# Fitting a minibinder to an arginine-rich surface

An arginine on a strand of dihydroneopterin triphosphate 2'-epimerase, a gammaproteobacterial enzyme, offers a binder both a long hydrocarbon stem to lean on and a charged tip that donates hydrogen bonds. Here a helical minibinder of 71 residues is modelled against the surface around it. All structures and binding outcomes come from computer prediction, with none measured in the laboratory.

Target sequence: MSQPDAIIRIKNLRLRTFIGIKEEEIANRQDVVVNVAIHYPADKARDSEDINDALNYRTITKRIISHLENGRFSLLEKLTQDVLNIACEHHWVTYAEVEIDKLHALRYADSVSMTMSWRR

Starting binder: SDEDFEEDVRDSERRLERDEPYYLEQARRNGASEAQVERLRRLMRAAARRGEMNANIMYKILKAYGLGRRR

Structure prediction before any mutation:
């Protein structure tokens, strides 16, 4: 039976990290919002109902949190690419998409965001 | 699992130690009374003991008290 991949979404993961090149941005953490979509074939996990056959979204999330909270980033491009690398690392993943919002980048906008994706 | 909870508590306690001064200062800058600051301190420490101290919960708490960062 042929079915499309399942999609796991990590929604509105809010974290504090260093992002930017301005003096105040180097000295102070900022809130960012991370959204991740991860596509994988979930047929085996669905059929077996065995947690070991499912993609471990807790581990992926914890790695993203740790990487951002312990890291320093000058550009959204690097920050977003690093999260994408974590999201697509497991060999089951067929596609991943990451969007990261820098909430305080512009005075009168809600955010500036960067979206990156990867396909096997 | 008990191991996942203990990990979450450890992470939350580290995050509290790092970020508590930041959140309390933000609250004061936005007009918090000393009573509100003390209440916020207690909420953060309770959240840490539950393994729930993170930026998402802090955003919600501060917004609810009218003490959040303005855009």
């Amino acid at each position: 039976m042929s079915q499309p991949d399942a999609i796991i979404r990590i929604k509105n993961l809010r974290l504090r990290t260093f992002i930017g090149i301005k003096e105040e941005e180097i000295a102070n953490r900022q809130d960012v919002v991370v959204n991740v979509a991860i596509h994988y074939p979930a047929d085996k996990a669905r059929d077996s109902e065995d947690i070991n056959d499912a993609l471990n979204y807790r581990t992926i999330t914890k790695r993203i949190i740790s990487h951002l909270e312990n890291g320093r980033f000058s550009l959204l491009e690097k920050l977003t690419q690093d999260v994408l690398n974590i999201a697509c690392e497991h060999h089951w993943v067929t596609y991943a998409e990451v969007e990261i919002d820098k909430l305080h980048a512009l005075r009168y906008a809600d955010s500036v965001s960067m979206t990156m994706s990867w396909r096997r | 699992s008990d191991e996942d909870f203990e990990e979450d508590v450890r992470d939350s306690e580290r995050r509290l130690e790092r970020d508590e001064p930041y959140y309390l200062e933000q609250a004061r800058r936005n007009g918090a009374s000393e009573a509100q600051v003390e209440r916020l301190r207690r909420l953060m420490r309770a959240a840490a003991r539950r393994g729930e101290m993170n930026a998402n919960i802090m955003y919600k708490i501060l917004k609810a008290y009218g003490l959040g960062r303005r855009r």

That arginine is target Arg14, and the binder's third helix rests against it through Ala55 and Tyr59. The binder's first helix runs past target Arg58, Lys62, Glu69, Arg29 and Arg16, meeting them mostly with charged side chains. Every mutation is made in the binder, and each variant is built from and compared with the reference, the best design so far.

## 1. Position 15

With tyrosine in place of Arg15, predicted affinity is far lower. This first-helix arginine forms a salt bridge with Glu69 on a target helix. A neutral aromatic ring cannot supply the matching charge, which may explain why the model finds no reliable binding arrangement.

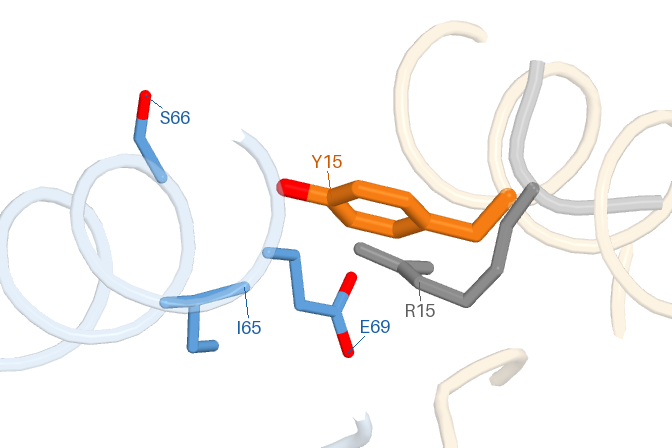
Tyrosine in place of binder Arg15 near target Ile65, Ser66 and Glu69, with the old side chain gray, the new one orange and target residues blue. Only one of the repeated predictions is pictured each time, with dashes for its possible hydrogen bonds; only those that persist from model to model count as bonds in the text.

## 2. Position 4

Lysine in place of Asp4 is predicted to impair binding severely. Near the start of the first helix, Asp4 lies against target Arg58, pairing with its charge and making a hydrogen bond that involves the backbone. The variant has no dependable placement, plausibly because lysine turns attraction into repulsion.

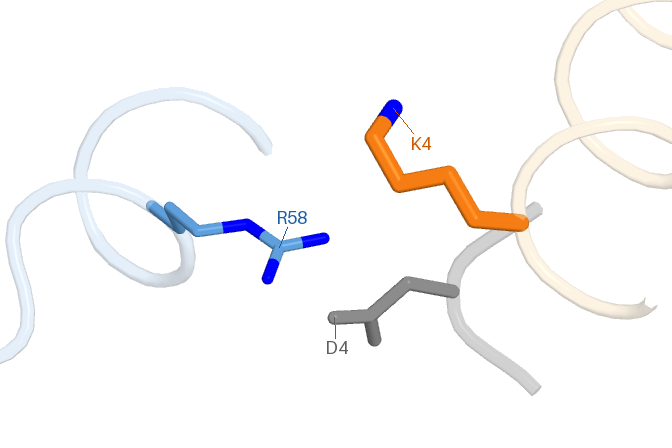
Lysine in place of binder Asp4, shown with target Arg58.

## 3. Positions 7, 8 and 59

This variant has arginine in place of Glu7, glutamate in place of Asp8 and valine in place of Tyr59. It comes out far behind in the prediction. In the reference, both acids pair with target Arg58, Asp8 also pairs with Lys62, and Tyr59 lies against target Arg14. The charge reversal or the lost ring could each unsettle the complex, whose geometry is now uncertain, but their effects cannot be separated.

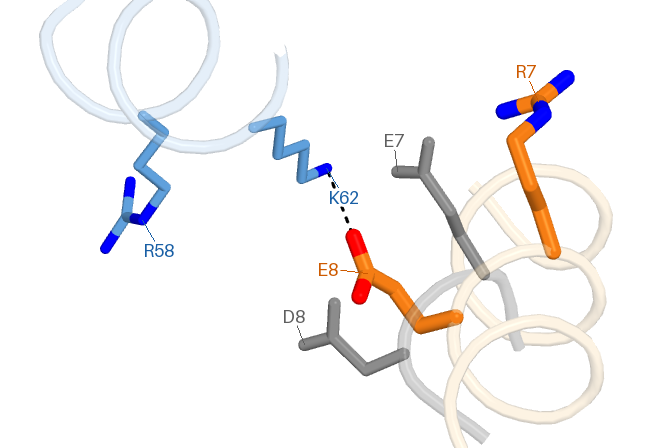
Arginine in place of binder Glu7 and glutamate in place of Asp8, with target Arg58 and Lys62.

## 4. Position 59

Isoleucine in place of Tyr59 is greatly inferior by the score, and the model cannot dock it with confidence. Tyrosine offers target Arg14 a flat ring to lie against. Isoleucine, like the valine before it, is branched, wholly nonpolar and less suited to an arginine, which is a likely reason for the loss.

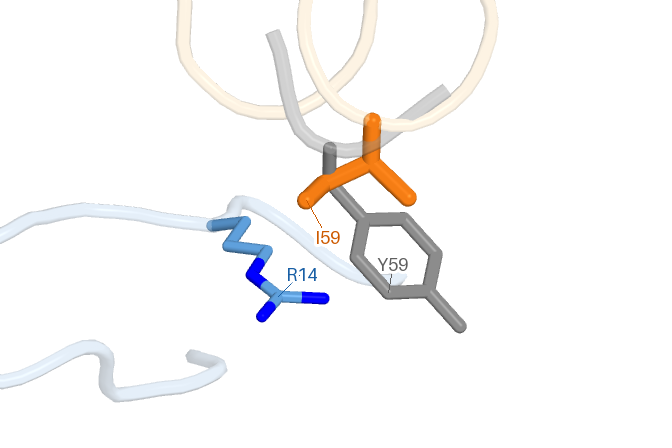
Isoleucine in place of binder Tyr59, beside target Arg14.

## 5. Positions 7, 11 and 19

Leucine in place of both Glu7 and Asp11, with lysine in place of Asp19, is predicted to diminish binding sharply. These first-helix acids form salt bridges with target Arg58, Lys62 and Arg16, respectively. Removing them all and adding a positive charge probably spoils the match to this basic surface. No trustworthy complex emerges, and no single mutation can be blamed.

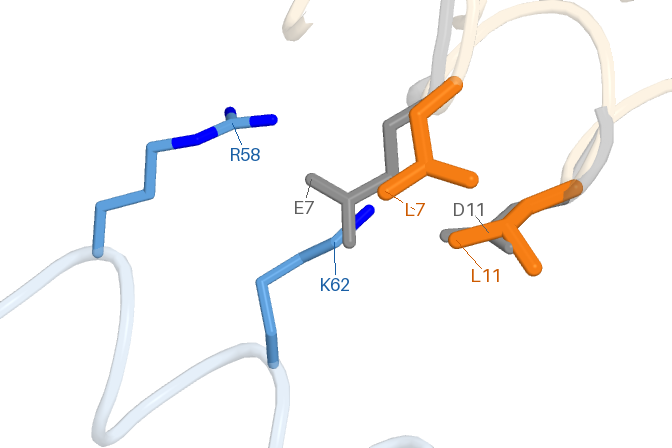
Leucine in place of binder Glu7 and Asp11, overlaid on the reference pose with target Arg58 and Lys62.

## 6. Positions 4, 7 and 11

Given tyrosine in place of Asp4 and alanine in place of both Glu7 and Asp11, the binder falls far behind in the prediction. Its position on the target becomes uncertain. Of the acids that pair with target Arg58 and Lys62, only Asp8 remains, so the combined loss of charge may be more than the design tolerates.

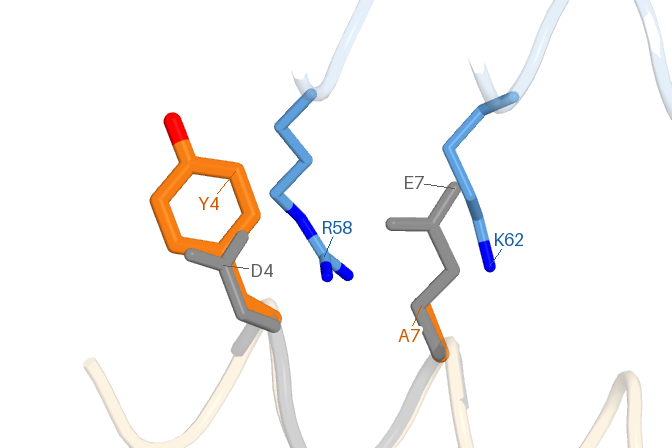
Tyrosine in place of binder Asp4 and alanine in place of Glu7, overlaid on the reference pose with target Arg58 and Lys62.

## 7. Position 19

Predicted affinity is much lower with serine in place of Asp19. The aspartate forms a salt bridge with Arg16 on the target strand, whereas serine is shorter and uncharged. That this mutation alone leaves the docking unresolved suggests the charge pair helps hold the first helix in position.

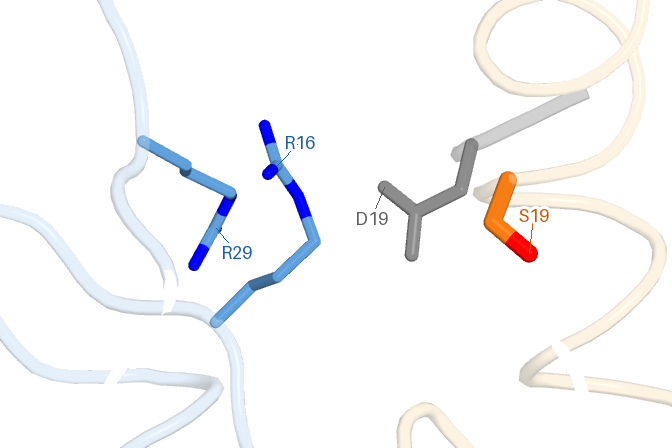
Serine in place of binder Asp19, with target Arg16 and Arg29.

## 8. Positions 7, 59 and 69

Glutamine in place of Glu7, histidine in place of Tyr59 and asparagine in place of Arg69 together are predicted to improve binding. This variant becomes the reference.

His59 still lies against target Arg14 and adds a hydrogen bond to it, as a ring bearing an acceptor nitrogen can. Binder Asn56 gains hydrogen bonds to the backbone of target Asn12 and Arg14, and binder Tyr22 gains one to target Arg16.

Meanwhile, Gln7 gives up the contacts with target Arg58 and Lys62, and Asn69, in the binder's tail, leaves target His104. Binder Asp11 loses its salt bridge and Asp4 its hydrogen bond. The grip appears to shift toward the target strand, although the gain belongs to the mutations as a set.

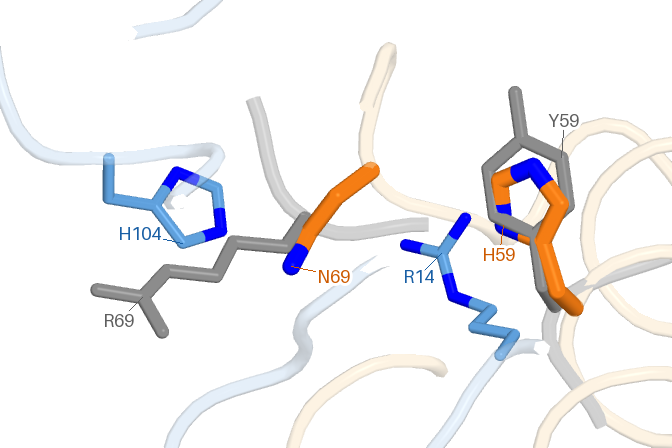
Histidine in place of binder Tyr59 and asparagine in place of Arg69, with target Arg14 and His104.

## 9. Position 55

Serine in place of Ala55 leaves predicted affinity essentially unchanged, and the reference stands. Both small side chains sit against target Arg14, and the added hydroxyl finds no hydrogen-bond partner on the target. Elsewhere, binder Tyr22 moves its hydrogen bond from target Arg16 to Asp31, and binder Arg71 loses a salt bridge to target Asp110, at no apparent net cost.

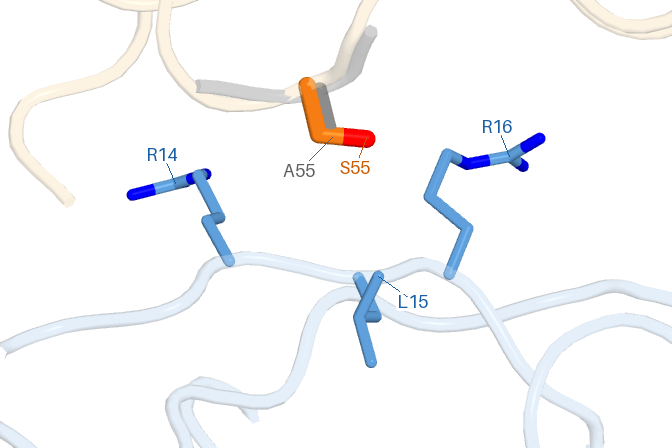
Serine in place of binder Ala55, with target Arg14, Leu15 and Arg16.

## 10. Positions 14, 15 and 18

The next variant puts glutamate in place of both binder Arg14 and Arg18, and tyrosine in place of Arg15. It is far inferior by the score, with no credible docked structure. Binder Arg14 has no lasting target contact in the reference, but Arg15 and Arg18 both pair with target Glu69. Swapping this positive cluster for a negative one probably repels that glutamate, though the tyrosine alone might account for the result.

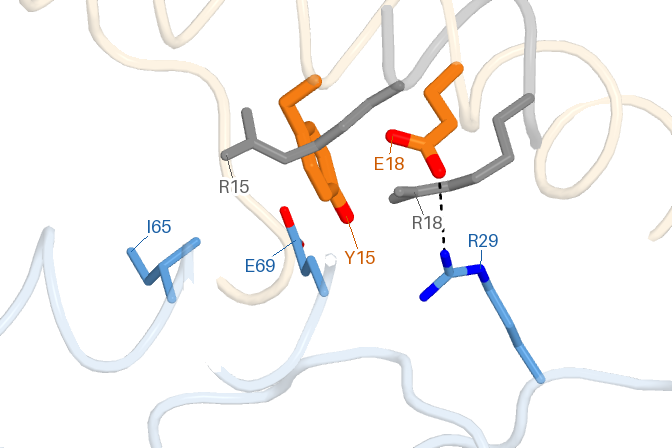
Tyrosine in place of binder Arg15 and glutamate in place of Arg18, with target Arg29, Ile65 and Glu69.

## 11. Position 4

With glutamine in place of Asp4, the variant comes out level in the prediction and is not carried forward. The salt bridge to target Arg58 disappears, and Gln4 only grazes Lys62. Binder Asp8 also loses its pairings with both residues, and Arg71 its pairing with target Asp110. The acid at position 4 thus seems dispensable in this reference, which accepts a neutral amide although the starting design fared poorly with lysine.

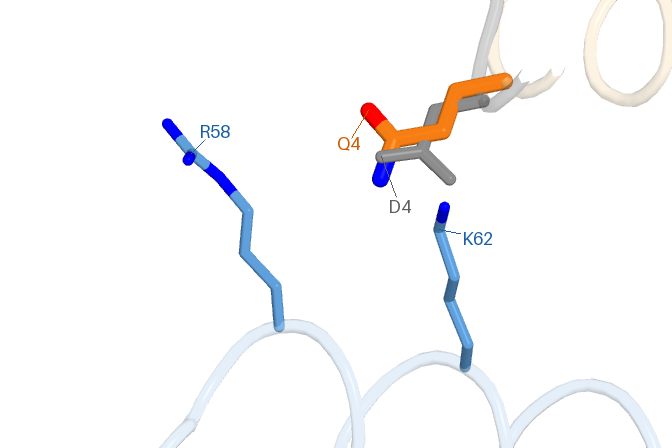
Glutamine in place of binder Asp4, with target Arg58 and Lys62.

## 12. Position 15

Tyrosine in place of Arg15, now in the updated reference, is predicted to diminish binding greatly. Arginine lies along target Glu69 and pairs with its charge, while tyrosine merely brushes Glu69 and Arg16. Binder Tyr22 also loses its hydrogen bond to target Arg16. The same outcome in two backgrounds points to the salt bridge at position 15 as an anchor.

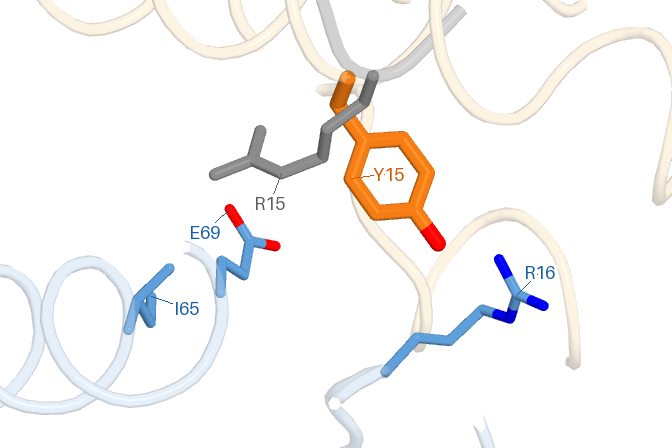
Tyrosine in place of binder Arg15, with target Arg16, Ile65 and Glu69.

## 13. Positions 15, 18 and 19

Predicted affinity is lower with lysine in place of Arg15, tyrosine in place of Arg18 and glutamate in place of Asp19. Lys15 keeps the salt bridge to target Glu69 but no longer nestles against it. Tyr18 stays against target Arg29 and loses the pairing with Glu69, while Glu19 keeps its bridge to target Arg16. Farther off, binder Asp8 parts from target Arg58. A looser hold on Glu69 may be the cause, but the contacts do not single out one mutation.

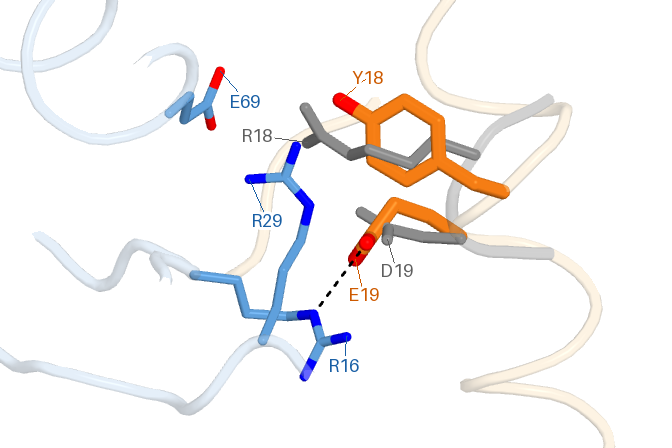
Tyrosine in place of binder Arg18 and glutamate in place of Asp19, with target Arg16, Arg29 and Glu69.

## 14. Position 71

Valine in place of Arg71 is predicted to boost binding, and the variant becomes the reference. At the end of the binder's tail, valine keeps the backbone hydrogen bond with target Arg14 and still rests on target Asp110, but gives up arginine's salt bridge and hydrogen bond to that loop residue.

Binder Asp19 settles against target Arg16, while Asp8 and Arg18 lose salt bridges to target Lys62 and Glu69, respectively. These changes do not readily explain the gain. One possibility is that a compact, neutral side chain sits more easily so near target Arg14.

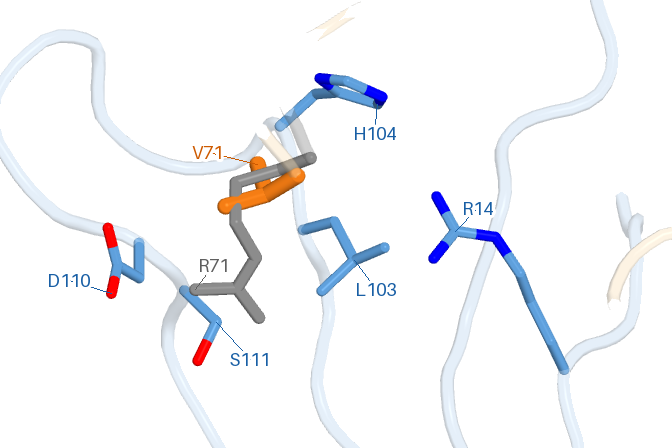
Valine in place of binder Arg71, with target Arg14, Leu103, His104, Asp110 and Ser111.

## 15. Positions 22, 56 and 59

Combining phenylalanine in place of Tyr22, methionine in place of Asn56 and asparagine in place of His59 is predicted to impair binding heavily. The model no longer settles on a complex. Phenylalanine keeps the ring that lies on target Arg16, but methionine lacks the amide with which Asn56 bonds to the target backbone. Asparagine at 59 is polar yet has no ring to set against target Arg14. Either third-helix mutation could be responsible, and none of the three is tested alone.

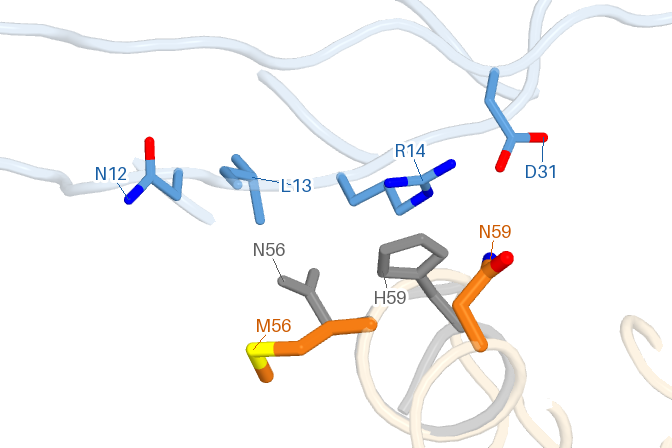
Methionine in place of binder Asn56 and asparagine in place of His59, overlaid on the reference pose with target Asn12, Leu13, Arg14 and Asp31.

## 16. Position 55

A variant with methionine in place of Ala55 comes out far behind in the prediction, without a convincing bound position. Alanine sits directly against target Arg14. Since serine is tolerated here, the likely problem is size: a long side chain would hold the third helix away from the strand.

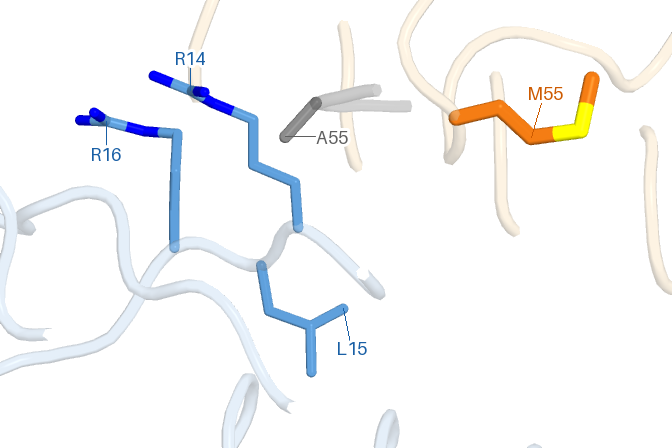
Methionine in place of binder Ala55, overlaid on the reference pose with target Arg14, Leu15 and Arg16.

## 17. Position 18

Glutamine in place of Arg18 is superior by the score and becomes the reference. Arg18 hydrogen-bonds to the backbone of target Glu69 but also presses against target Arg29, bringing like charges together. Gln18 gives up that bond and makes only glancing contact with Arg29, while binder Arg14 takes up a salt bridge with Glu69.

Relief of repulsion and the new pairing probably both help. The earlier glutamate and tyrosine also remove the positive charge at 18, but they come with mutations at Arg15 that could mask any benefit.

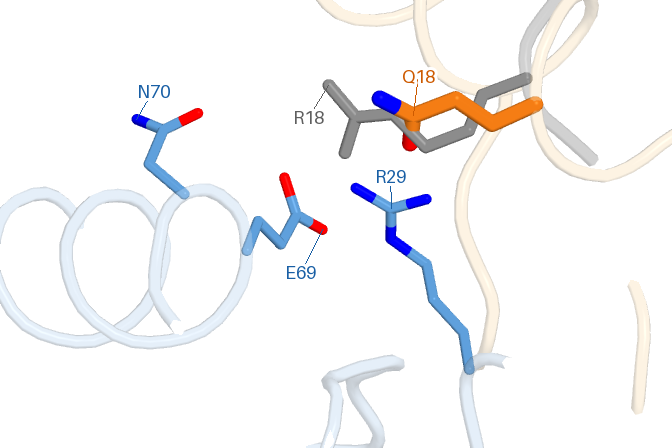
Glutamine in place of binder Arg18, with target Arg29, Glu69 and Asn70.

## What the predictions favor

The best design is variant 17, which carries Gln7, Gln18, His59, Asn69 and Val71. Its interface is modelled with confidence, and its predicted affinity is far higher than that of the starting binder.

Final binder: SDEDFEQDVRDSERRLEQDEPYYLEQARRNGASEAQVERLRRLMRAAARRGEMNANIMHKILKAYGLGNRV

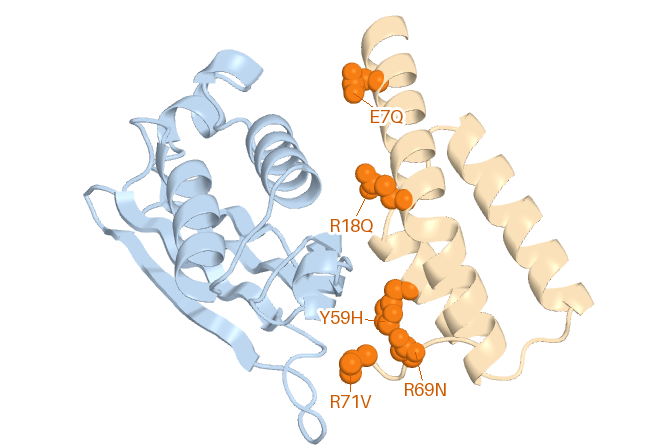
The final complex, with the target pale blue, the binder pale orange and the side chains that differ from the start as orange spheres.

Around target Arg14, the predictions favor a close, polar fit from the binder's third helix. This means alanine or serine at 55, asparagine at 56 to bond with the target backbone, and a ring at 59, with histidine in the best design. In the tail, Val71 keeps a backbone hydrogen bond with that same arginine, and Arg70 pairs with target Asp110.

Along the first helix, they favor arginine at 15 facing target Glu69, supported by binder Arg14, and aspartate at 19 facing target Arg16, with Tyr22 alongside. Neutral glutamine suits position 18, next to target Arg29. The acids facing target Arg58 and Lys62 appear to matter less as the design matures.

The changes to avoid are bulk at 55, a branched aliphatic side chain at 59, loss of the charge at 15 or 19, and a positive side chain at 4 or 18, where it would face a target arginine.